# A nanobody against a helix-turn-helix regulator

The nanobody covers a largely helical surface of a helix-turn-helix transcriptional regulator from Eubacteriales, where aromatic and aliphatic side chains lie beside polar and charged ones.

Target sequence: MQYIETHYGEPVSLEVLSRSANISKSECLRCFKAALQTTPYQYLTGYRLSKAAALLENTDLPITQVADRVGFSQLSHFGKQFKEKTGITPSQYRKKSCGSCF

Starting nanobody: QVQLVESGGGVVQAGGSLRLSCAASGSLSDVNIVAWYRQAPGNVRRLVAAIDLIFNNINYEDSVRGRFTISRDNAENTVSLQMNSLKPEDTAIYYCNVMRIDPSTGEIVSSWGQGTQVTVSS

The predicted pose of the binder on its target:
Amino acid sequence: MQYIETHYGEPVSLEVLSRSANISKSECLRCFKAALQTTPYQYLTGYRLSKAAALLENTDLPITQVADRVGFSQLSHFGKQFKEKTGITPSQYRKKSCGSCF
Amino acid sequence: QVQLVESGGGVVQAGGSLRLSCAASGSLSDVNIVAWYRQAPGNVRRLVAAIDLIFNNINYEDSVRGRFTISRDNAENTVSLQMNSLKPEDTAIYYCNVMRIDPSTGEIVSSWGQGTQVTVSS
């Protein structure tokens, strides 16, 4: 049941159901996967990392708060994923002050 | 929440062209994906084309690849589907769809337009 809450926003889920009565939650997820040709998890991770990069560039939030704000529950996972995506650590990324790194 | 209005549908001869537009009531700046779907009578709604506004990836259903082009106009806050070399099998109701993802929670919010009819006569 947690899965349902993470996939639908409170006010929009009712609107979606009323407008698309023949579209179930599983059909919505299938459409999402078809449109992206990737898993929801991998897409979300990449999106979170892009938002994290923007926070590192534009704020002085501690690295732990950046990770938390974009939805990583574990800092080590954030650091590993960020480095895999960008080639450098979050701290190194902030120090470079590079707005075009992503 | 985003409200969507499709336009540009109509009746066209085979081999002709149409341009569909999807206008958003709010900014598309926080939208992840805009897609066009179509539903022929008696069939399920199927993806036609999608554009990922975050990473700029574009995906087309194989039967429309090379004939249809999805594009975004940031100044007009619209997404369009240019449909060339239309065939009778392209006849369907075309729907615009947007998906927004909250990065902090992972919640997916999806909105659909009401659809626009495209009819291709032979």
């Amino acid at each position: 049941m947690q899965y349902i809450e993470t996939h639908y926003g409170e006010p929009v889920s009712l609107e979606v159901l009323s407008r698309s009565a023949n579209i179930s939650k599983s059909e919505c997820l299938r459409c999402f996967k078809a449109a992206l040709q990737t898993t929801p998890y991998q897409y979300l991770t990449g999106y979170r990392l892009s938002k994290a990069a923007a926070l590192l560039e534009n704020t002085d939030l501690p690295i732990t708060q950046v990770a938390d704000r974009v939805g990583f529950s574990q800092l080590s996972h954030f650091g590993k994923q960020f480095k895999e995506k960008t080639g450098i650590t979050p701290s190194q990324y902030r120090k470079k002050s590079c707005g075009s790194c992503f | 929440q985003v409200q969507l209005v499709e336009s540009g549908g109509g009746v066209v001869q085979a081999g002709g062209s149409l341009r569909l537009s999807c206008a958003a009531s709010g900014s598309l700046s926080d939208v992840n994906i805009v897609a066009w779907y179509r539903q022929a009578p008696g069939n399920v709604r199927r993806l036609v084309a999608a554009i990922d506004l975050i990473f700029n990836n574009i995906n087309y259903e194989d039967s429309v690849r090379g004939r249809f082009t999805i594009s975004r106009d940031n100044a007009e806050n619209t997404v369009s589907l240019q449909m060339n070399s239309l065939k009778p099998e392209d006849t369907a109701i075309y729907y615009c769809n947007v998906m927004r993802i909250d990065p902090s929670t992972g919640e997916i919010v999806s909105s659909w337009g009401q659809g626009t009819q495209v009819t291709v006569s032979s």

Numbering runs sequentially along each chain, without an antibody scheme. Initially, the binder's CDR loops gather around target F32, L36, Y43 and Y47, while its framework meets target I23, C31, A34 and A35.

Every structure here, and every gain, loss or neutral effect, is a computational estimate rather than a measurement. Each mutant carries binder substitutions and is compared with the parent sequence, the best design so far.

## The loops around the aromatic patch

Does combining M99->V, E107->R, I108->R and V109->Y in CDR3 sacrifice binding strength?

Result: Yes, predicted strength falls sharply. In the parent, M99 and I108 rest against target F32, while binder E107 and V109 make no lasting contact. The mutant cannot be placed reliably, so loss of nonpolar cover for that ring is only a possible cause.

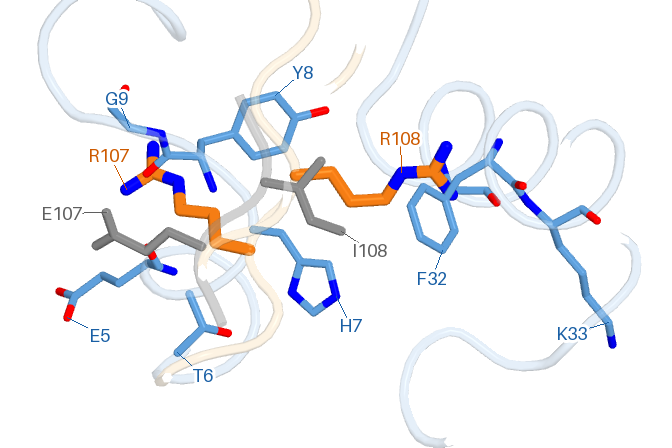
I108->R and E107->R are overlaid on the parent's pose near target H7, F32 and K33, with old side chains gray, new ones orange and target residues blue. Only one of the repeated predictions is pictured each time, with dashes for its possible hydrogen bonds; the text goes by what most predictions agree on, which may be fewer bonds.

Is N32->K with I101->Y harmful or helpful to the complex?

Result: Very harmful, by prediction. N32 in CDR1 hydrogen-bonds to target Y43, and I101 in CDR3 lies among target F32, Y43 and Y47. No dependable pose emerges, perhaps because the larger side chains crowd these rings.

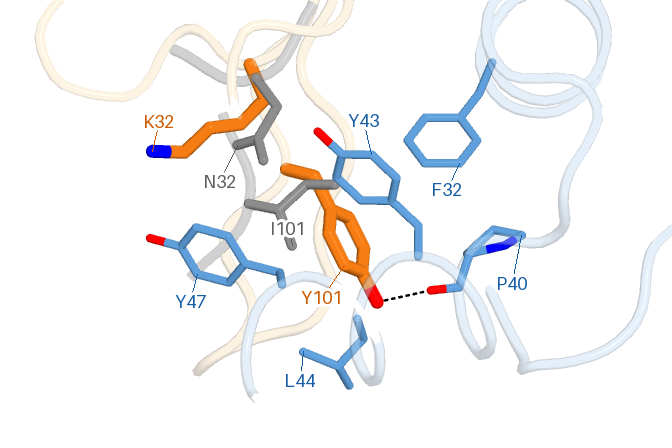
I101->Y and N32->K appear with target F32, Y43 and Y47.

If N32->Q, I33->N, D52->E and S111->L went into the binder, would the complex be more or less stable?

Result: Much less stable in the model. Binder N32 and D52 both hydrogen-bond to target Y43, binder I33 touches target L36, and S111 has no steady partner. Lengthening both polar side chains could spoil those bonds, but the mutant's placement is uncertain.

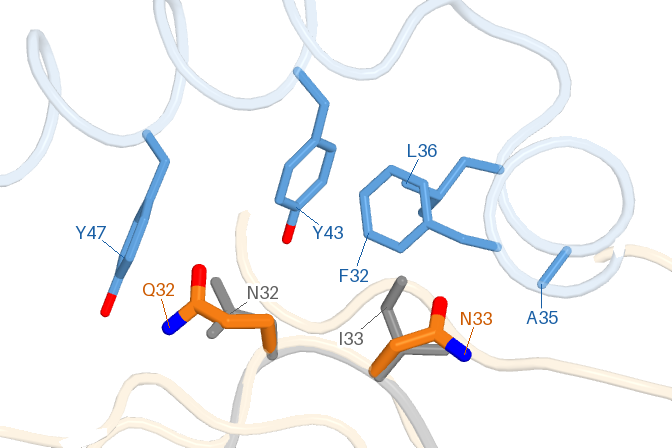
N32->Q and I33->N are overlaid on the parent's pose near target L36, Y43 and Y47.

## The edges of CDR2 and CDR3

Does S111->R sacrifice binding strength?

Result: No, predicted strength is preserved. Neither side chain engages the target steadily from this CDR3 position. The pose shifts and the backbone of binder S104 gains a hydrogen bond to target R48, but the substitution is not kept.

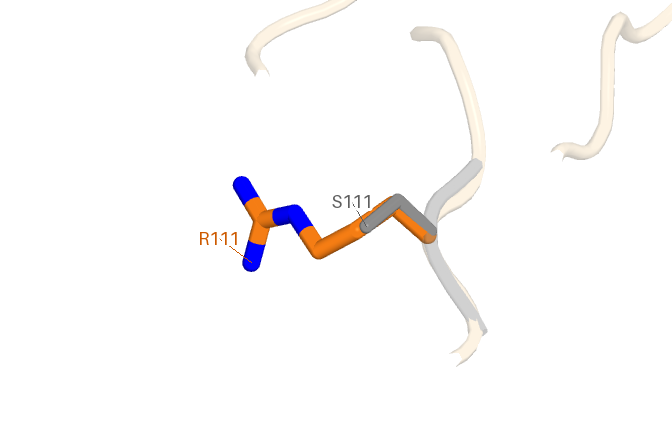
S111->R is shown with the parent laid onto the new pose and no target residue close enough to draw.

Is F55->Y in CDR2 harmful or helpful to the complex?

Result: Harmful, as computed. Binder F55 sits against target Y43, G46 and Y47, whereas the mutant finds no convincing pose. Tyrosine adds only a hydroxyl, which suggests that this site tolerates the extra polarity or length poorly.

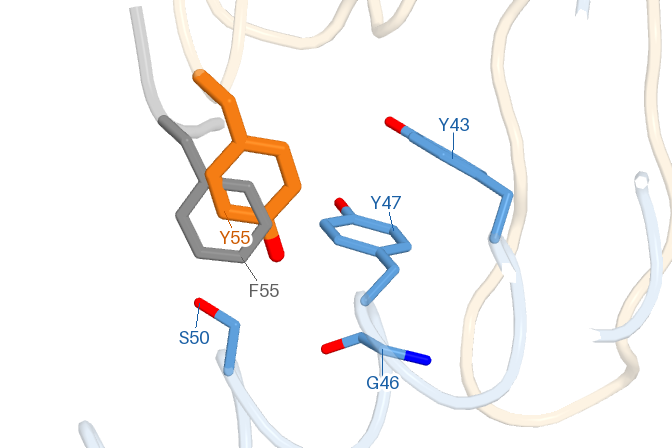
F55->Y appears with target Y43, G46, Y47 and S50.

If G106->Y went into CDR3, would the complex be more or less stable?

Result: About equally stable, by prediction. Glycine only grazes the target, while tyrosine lies against target P40, Y41, L44 and R48 and hydrogen-bonds to the last. However, the pose shifts, and binder N32 loses its bond to target Y43 and its contact with Y47. Gains and losses may cancel, and the parent sequence stays.

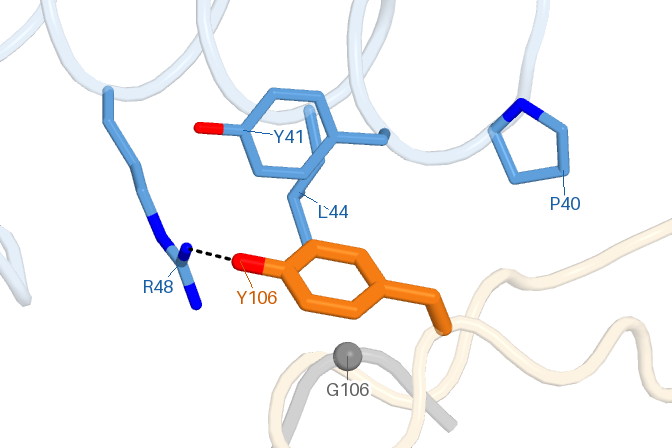
G106->Y is shown beside target P40, Y41, L44 and R48, with the parent laid onto the new pose.

Does combining D52->P, N59->D, P103->I and V109->G sacrifice binding strength?

Result: Yes, a large loss is predicted. In the parent's CDR2, D52 hydrogen-bonds to target Y43, and N59 to target Q37 and the A34 backbone. In CDR3, P103 meets target Y47 and R48, while V109 has no regular partner. Proline cannot reproduce the aspartate's bond, but without a reliable pose the cause remains open.

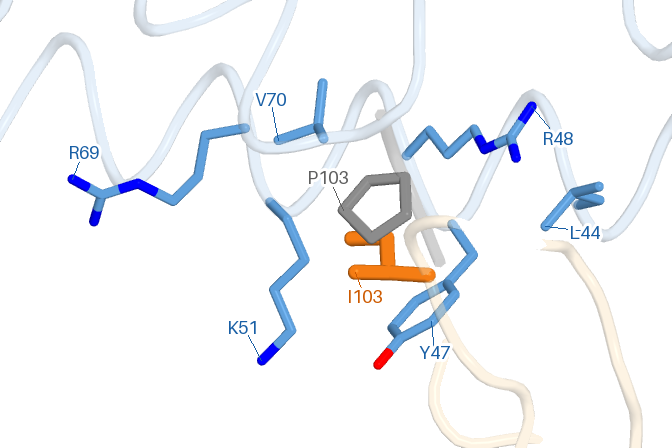
P103->I appears with target Y47, R48, K51 and V70.

Is N59->S with P103->V harmful or helpful to the complex?

Result: Helpful in the model, and this mutant becomes the parent sequence. Binder V103 keeps proline's contact with target Y47 and its backbone bond to R48, and adds packing against target R48, K51 and V70. The backbone of binder S104 also bonds to target R48. Meanwhile, S59 gives up the asparagine's hydrogen bonds, and binder L47 leaves target A34. Valine's fuller packing plausibly drives the gain, though neither substitution is tested alone.

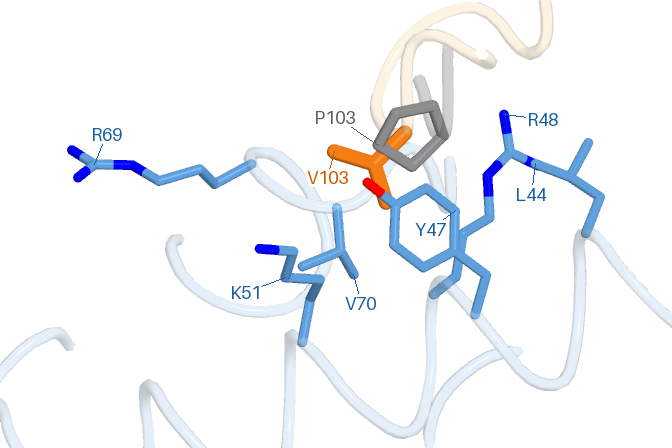
P103->V appears with target Y47, R48, K51 and V70.

## The aromatic patch and its charged rim

If F55->L, I101->V, D102->G and E107->D went into the binder, would the complex be more or less stable?

Result: Less stable, as computed. Binder L55 loses phenylalanine's contacts with target Y47 and S50, and V101 loses target Y43. Binder G102 makes only glancing contact, while D107 gains hydrogen bonds to target Q2 and S13. Thinner packing on the tyrosines may outweigh those bonds and new contacts with target C31.

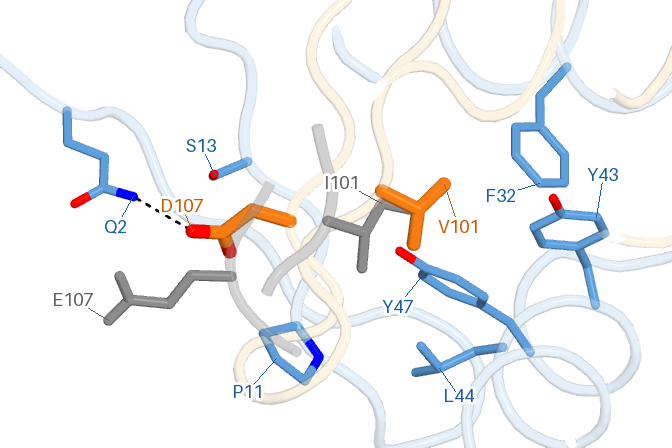
I101->V and E107->D appear with target Q2, S13, F32, Y43 and Y47.

Does combining N32->D, I101->K, V103->K and I108->K sacrifice binding strength?

Result: Yes, predicted strength drops steeply. In the parent, N32, I101 and V103 all touch target Y47, while I108 currently lacks a steady contact. No trustworthy pose is found. Burying charges against aromatic rings is probably costly, and target R48 and K51 may repel a lysine at binder position 103.

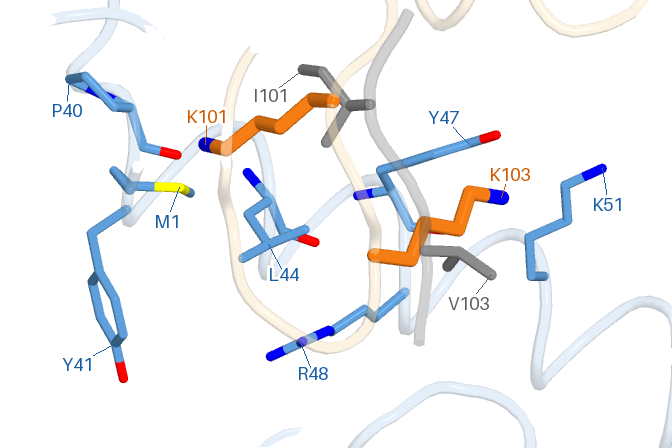
V103->K and I101->K are overlaid on the parent's pose near target L44, Y47, R48 and K51.

Is the set N32->V, F55->Y, T105->Q and G106->F harmful or helpful to the complex?

Result: Very harmful, by prediction. Valine cannot make the side-chain bond from binder N32 to target Y43, and F55->Y is already unfavorable alone. The parent's T105 and G106 only brush the target around R48. The mutant's placement is too uncertain to apportion the loss.

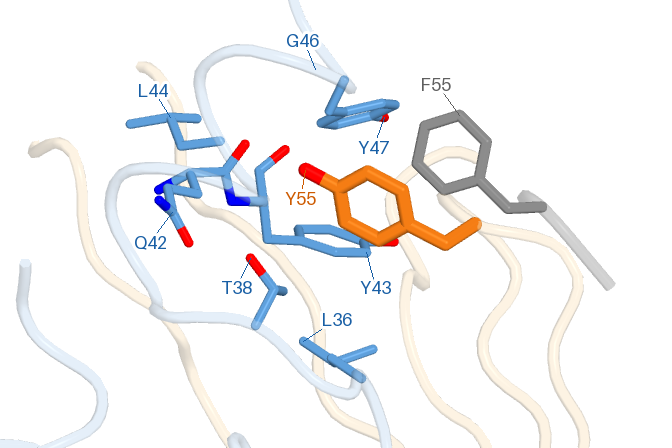
F55->Y is overlaid on the parent's pose near target Y43, G46 and Y47.

If S104->K went into CDR3, would the complex be more or less stable?

Result: More stable in the model, and the substitution is carried forward. Lysine retains the backbone bond to target R48 and reaches target D68 to form a salt bridge, the likely source of the gain. In the framework, L47 gains contact with target A34 and A35, while R45 leaves target I23.

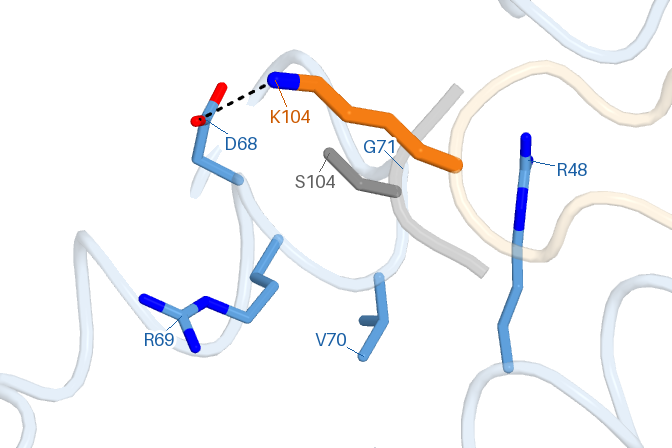
S104->K appears with target R48, D68 and R69.

## CDR3 and its neighbors

Does combining I33->V, S59->N, I101->V and E107->R sacrifice binding strength?

Result: No, predicted strength improves, giving a new parent sequence. Binder E107 only skims target E15, a like charge, whereas R107 forms a salt bridge with it. Binder V33 still touches target L36, the restored N59 bonds to the target A34 backbone, and V101 keeps target Y43 and Y47 but loses F32.

The pose also shifts, adding framework contacts with target R30 and C31 and taking binder F55 off target Y47. The charge reversal is an attractive explanation, but no mutant isolates it.

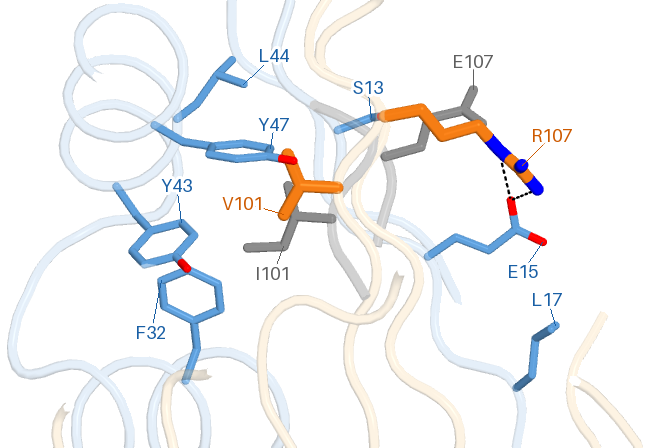
I101->V and E107->R appear with target E15, F32, Y43 and Y47.

Is K104->I with S110->R harmful or helpful to the complex?

Result: Very harmful, as computed. Binder I104 keeps the backbone bond to target R48 but loses the salt bridge to D68. In the parent, S110 and W112 pair backbone to backbone with the target strand region at E15, L17 and R19. Those bonds vanish as binder R110 instead meets target C28 and C31. Both losses probably matter.

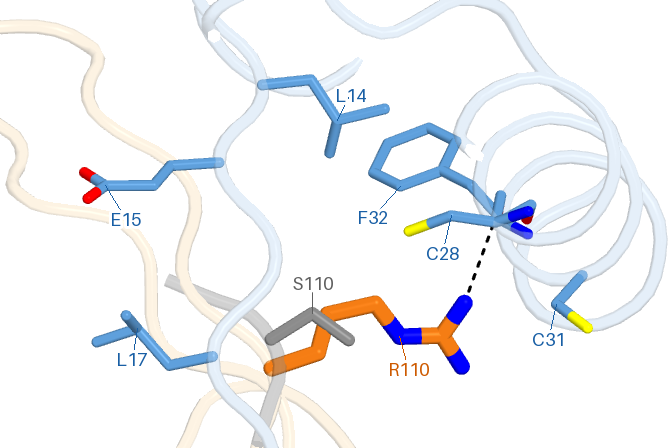
S110->R appears with target E15, L17, C28 and C31.

If I54->Y, N59->L, K104->N and I108->D went into the binder, would the complex be more or less stable?

Result: Far less stable, by prediction. The parent's I108 now nestles among target V12, L14, F32 and P40, its backbone pairing with target S13 and E15. Aspartate should suit that nonpolar pocket poorly. The other substitutions put contacts with target Y47, A34 and D68 at risk, and no reliable pose separates these effects.

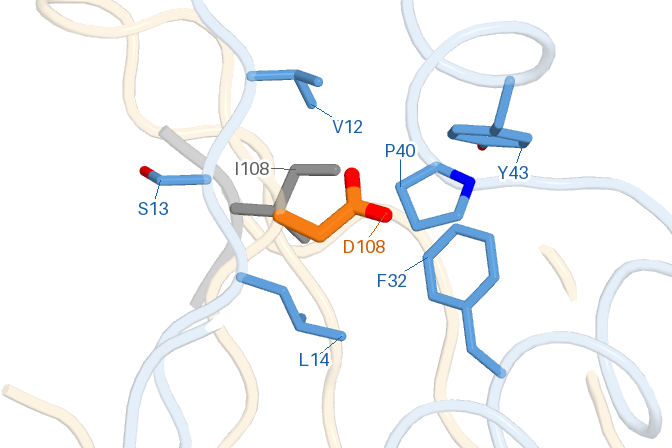
I108->D is overlaid on the parent's pose near target V12, L14, F32 and P40.

Does combining N32->K, V101->L, K104->H and R107->F sacrifice binding strength?

Result: Yes, the expected loss is large. Binder K32 and L101 still touch target Y47, but binder H104 and F107 form no salt bridges to target D68 and E15. Binder V103 also loses target K51 and V70, and N59 its bond to target A34. The remaining packing apparently cannot compensate.

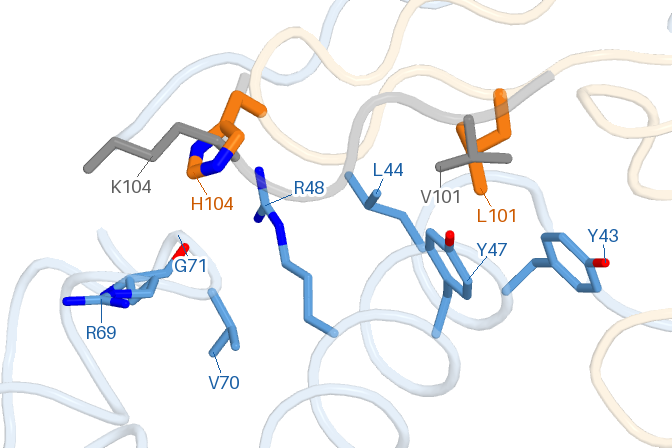
K104->H and V101->L appear with target Y43, Y47, R48 and R69.

Is M99->V harmful or helpful to the complex?

Result: Neither; it is predicted to be roughly neutral and is not kept. Methionine lies against target F32, L36 and Y43, whereas valine scarcely reaches F32. The contacts do not explain why this costs so little.

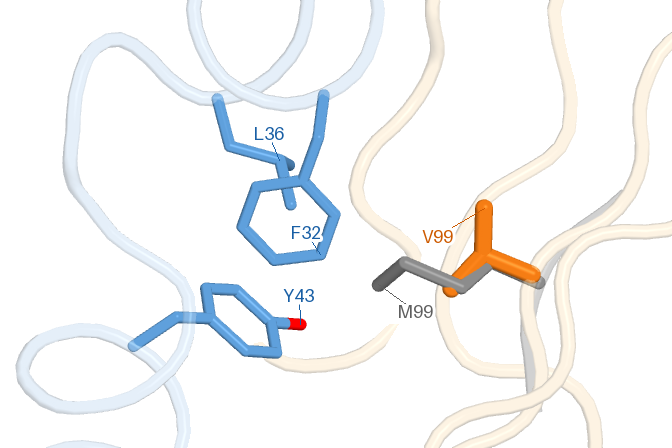
M99->V appears with target F32, L36 and Y43.

## The whole interface

The best design carries I33->V, I101->V, P103->V, S104->K and E107->R. Its complex is confidently modelled and predicted to be far more favorable than the starting one.

Final sequence: QVQLVESGGGVVQAGGSLRLSCAASGSLSDVNVVAWYRQAPGNVRRLVAAIDLIFNNINYEDSVRGRFTISRDNAENTVSLQMNSLKPEDTAIYYCNVMRVDVKTGRIVSSWGQGTQVTVSS

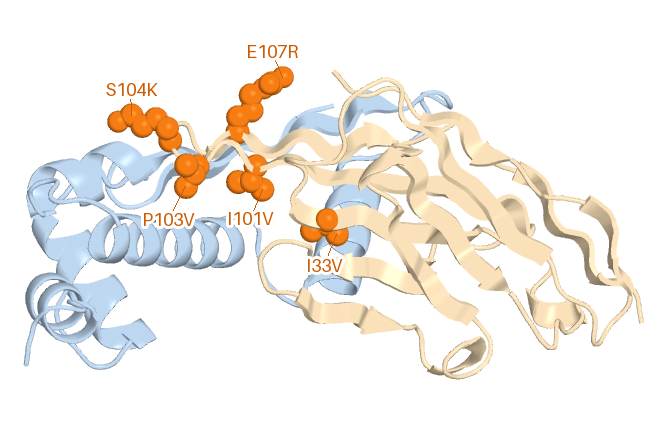
The final complex shows the target in pale blue, the binder in pale orange and side chains that differ from the start as orange spheres.

The predictions favor nonpolar cover for the target's aromatic patch: phenylalanine at binder position 55, modest aliphatic side chains at 33 and 101, and valine at 103 reaching toward target K51 and V70. Binder D52 supplies a hydrogen bond to target Y43.

At the rim, they favor long positive side chains at binder positions 104 and 107, facing target D68 and E15. Along the target strand, the favored design pairs the backbones of binder residues 106, 108, 110 and 112 with the target's, and tucks I108 into a nonpolar pocket.

Binder positions 99, 106 and 111 each tolerate a single substitution without benefit. The predictions disfavor tyrosine at 55 and, on the weaker evidence of combined substitutions, replacing N32 or D52, putting charge at 101, 103 or 108, placing arginine at 110, or giving up the salt bridges.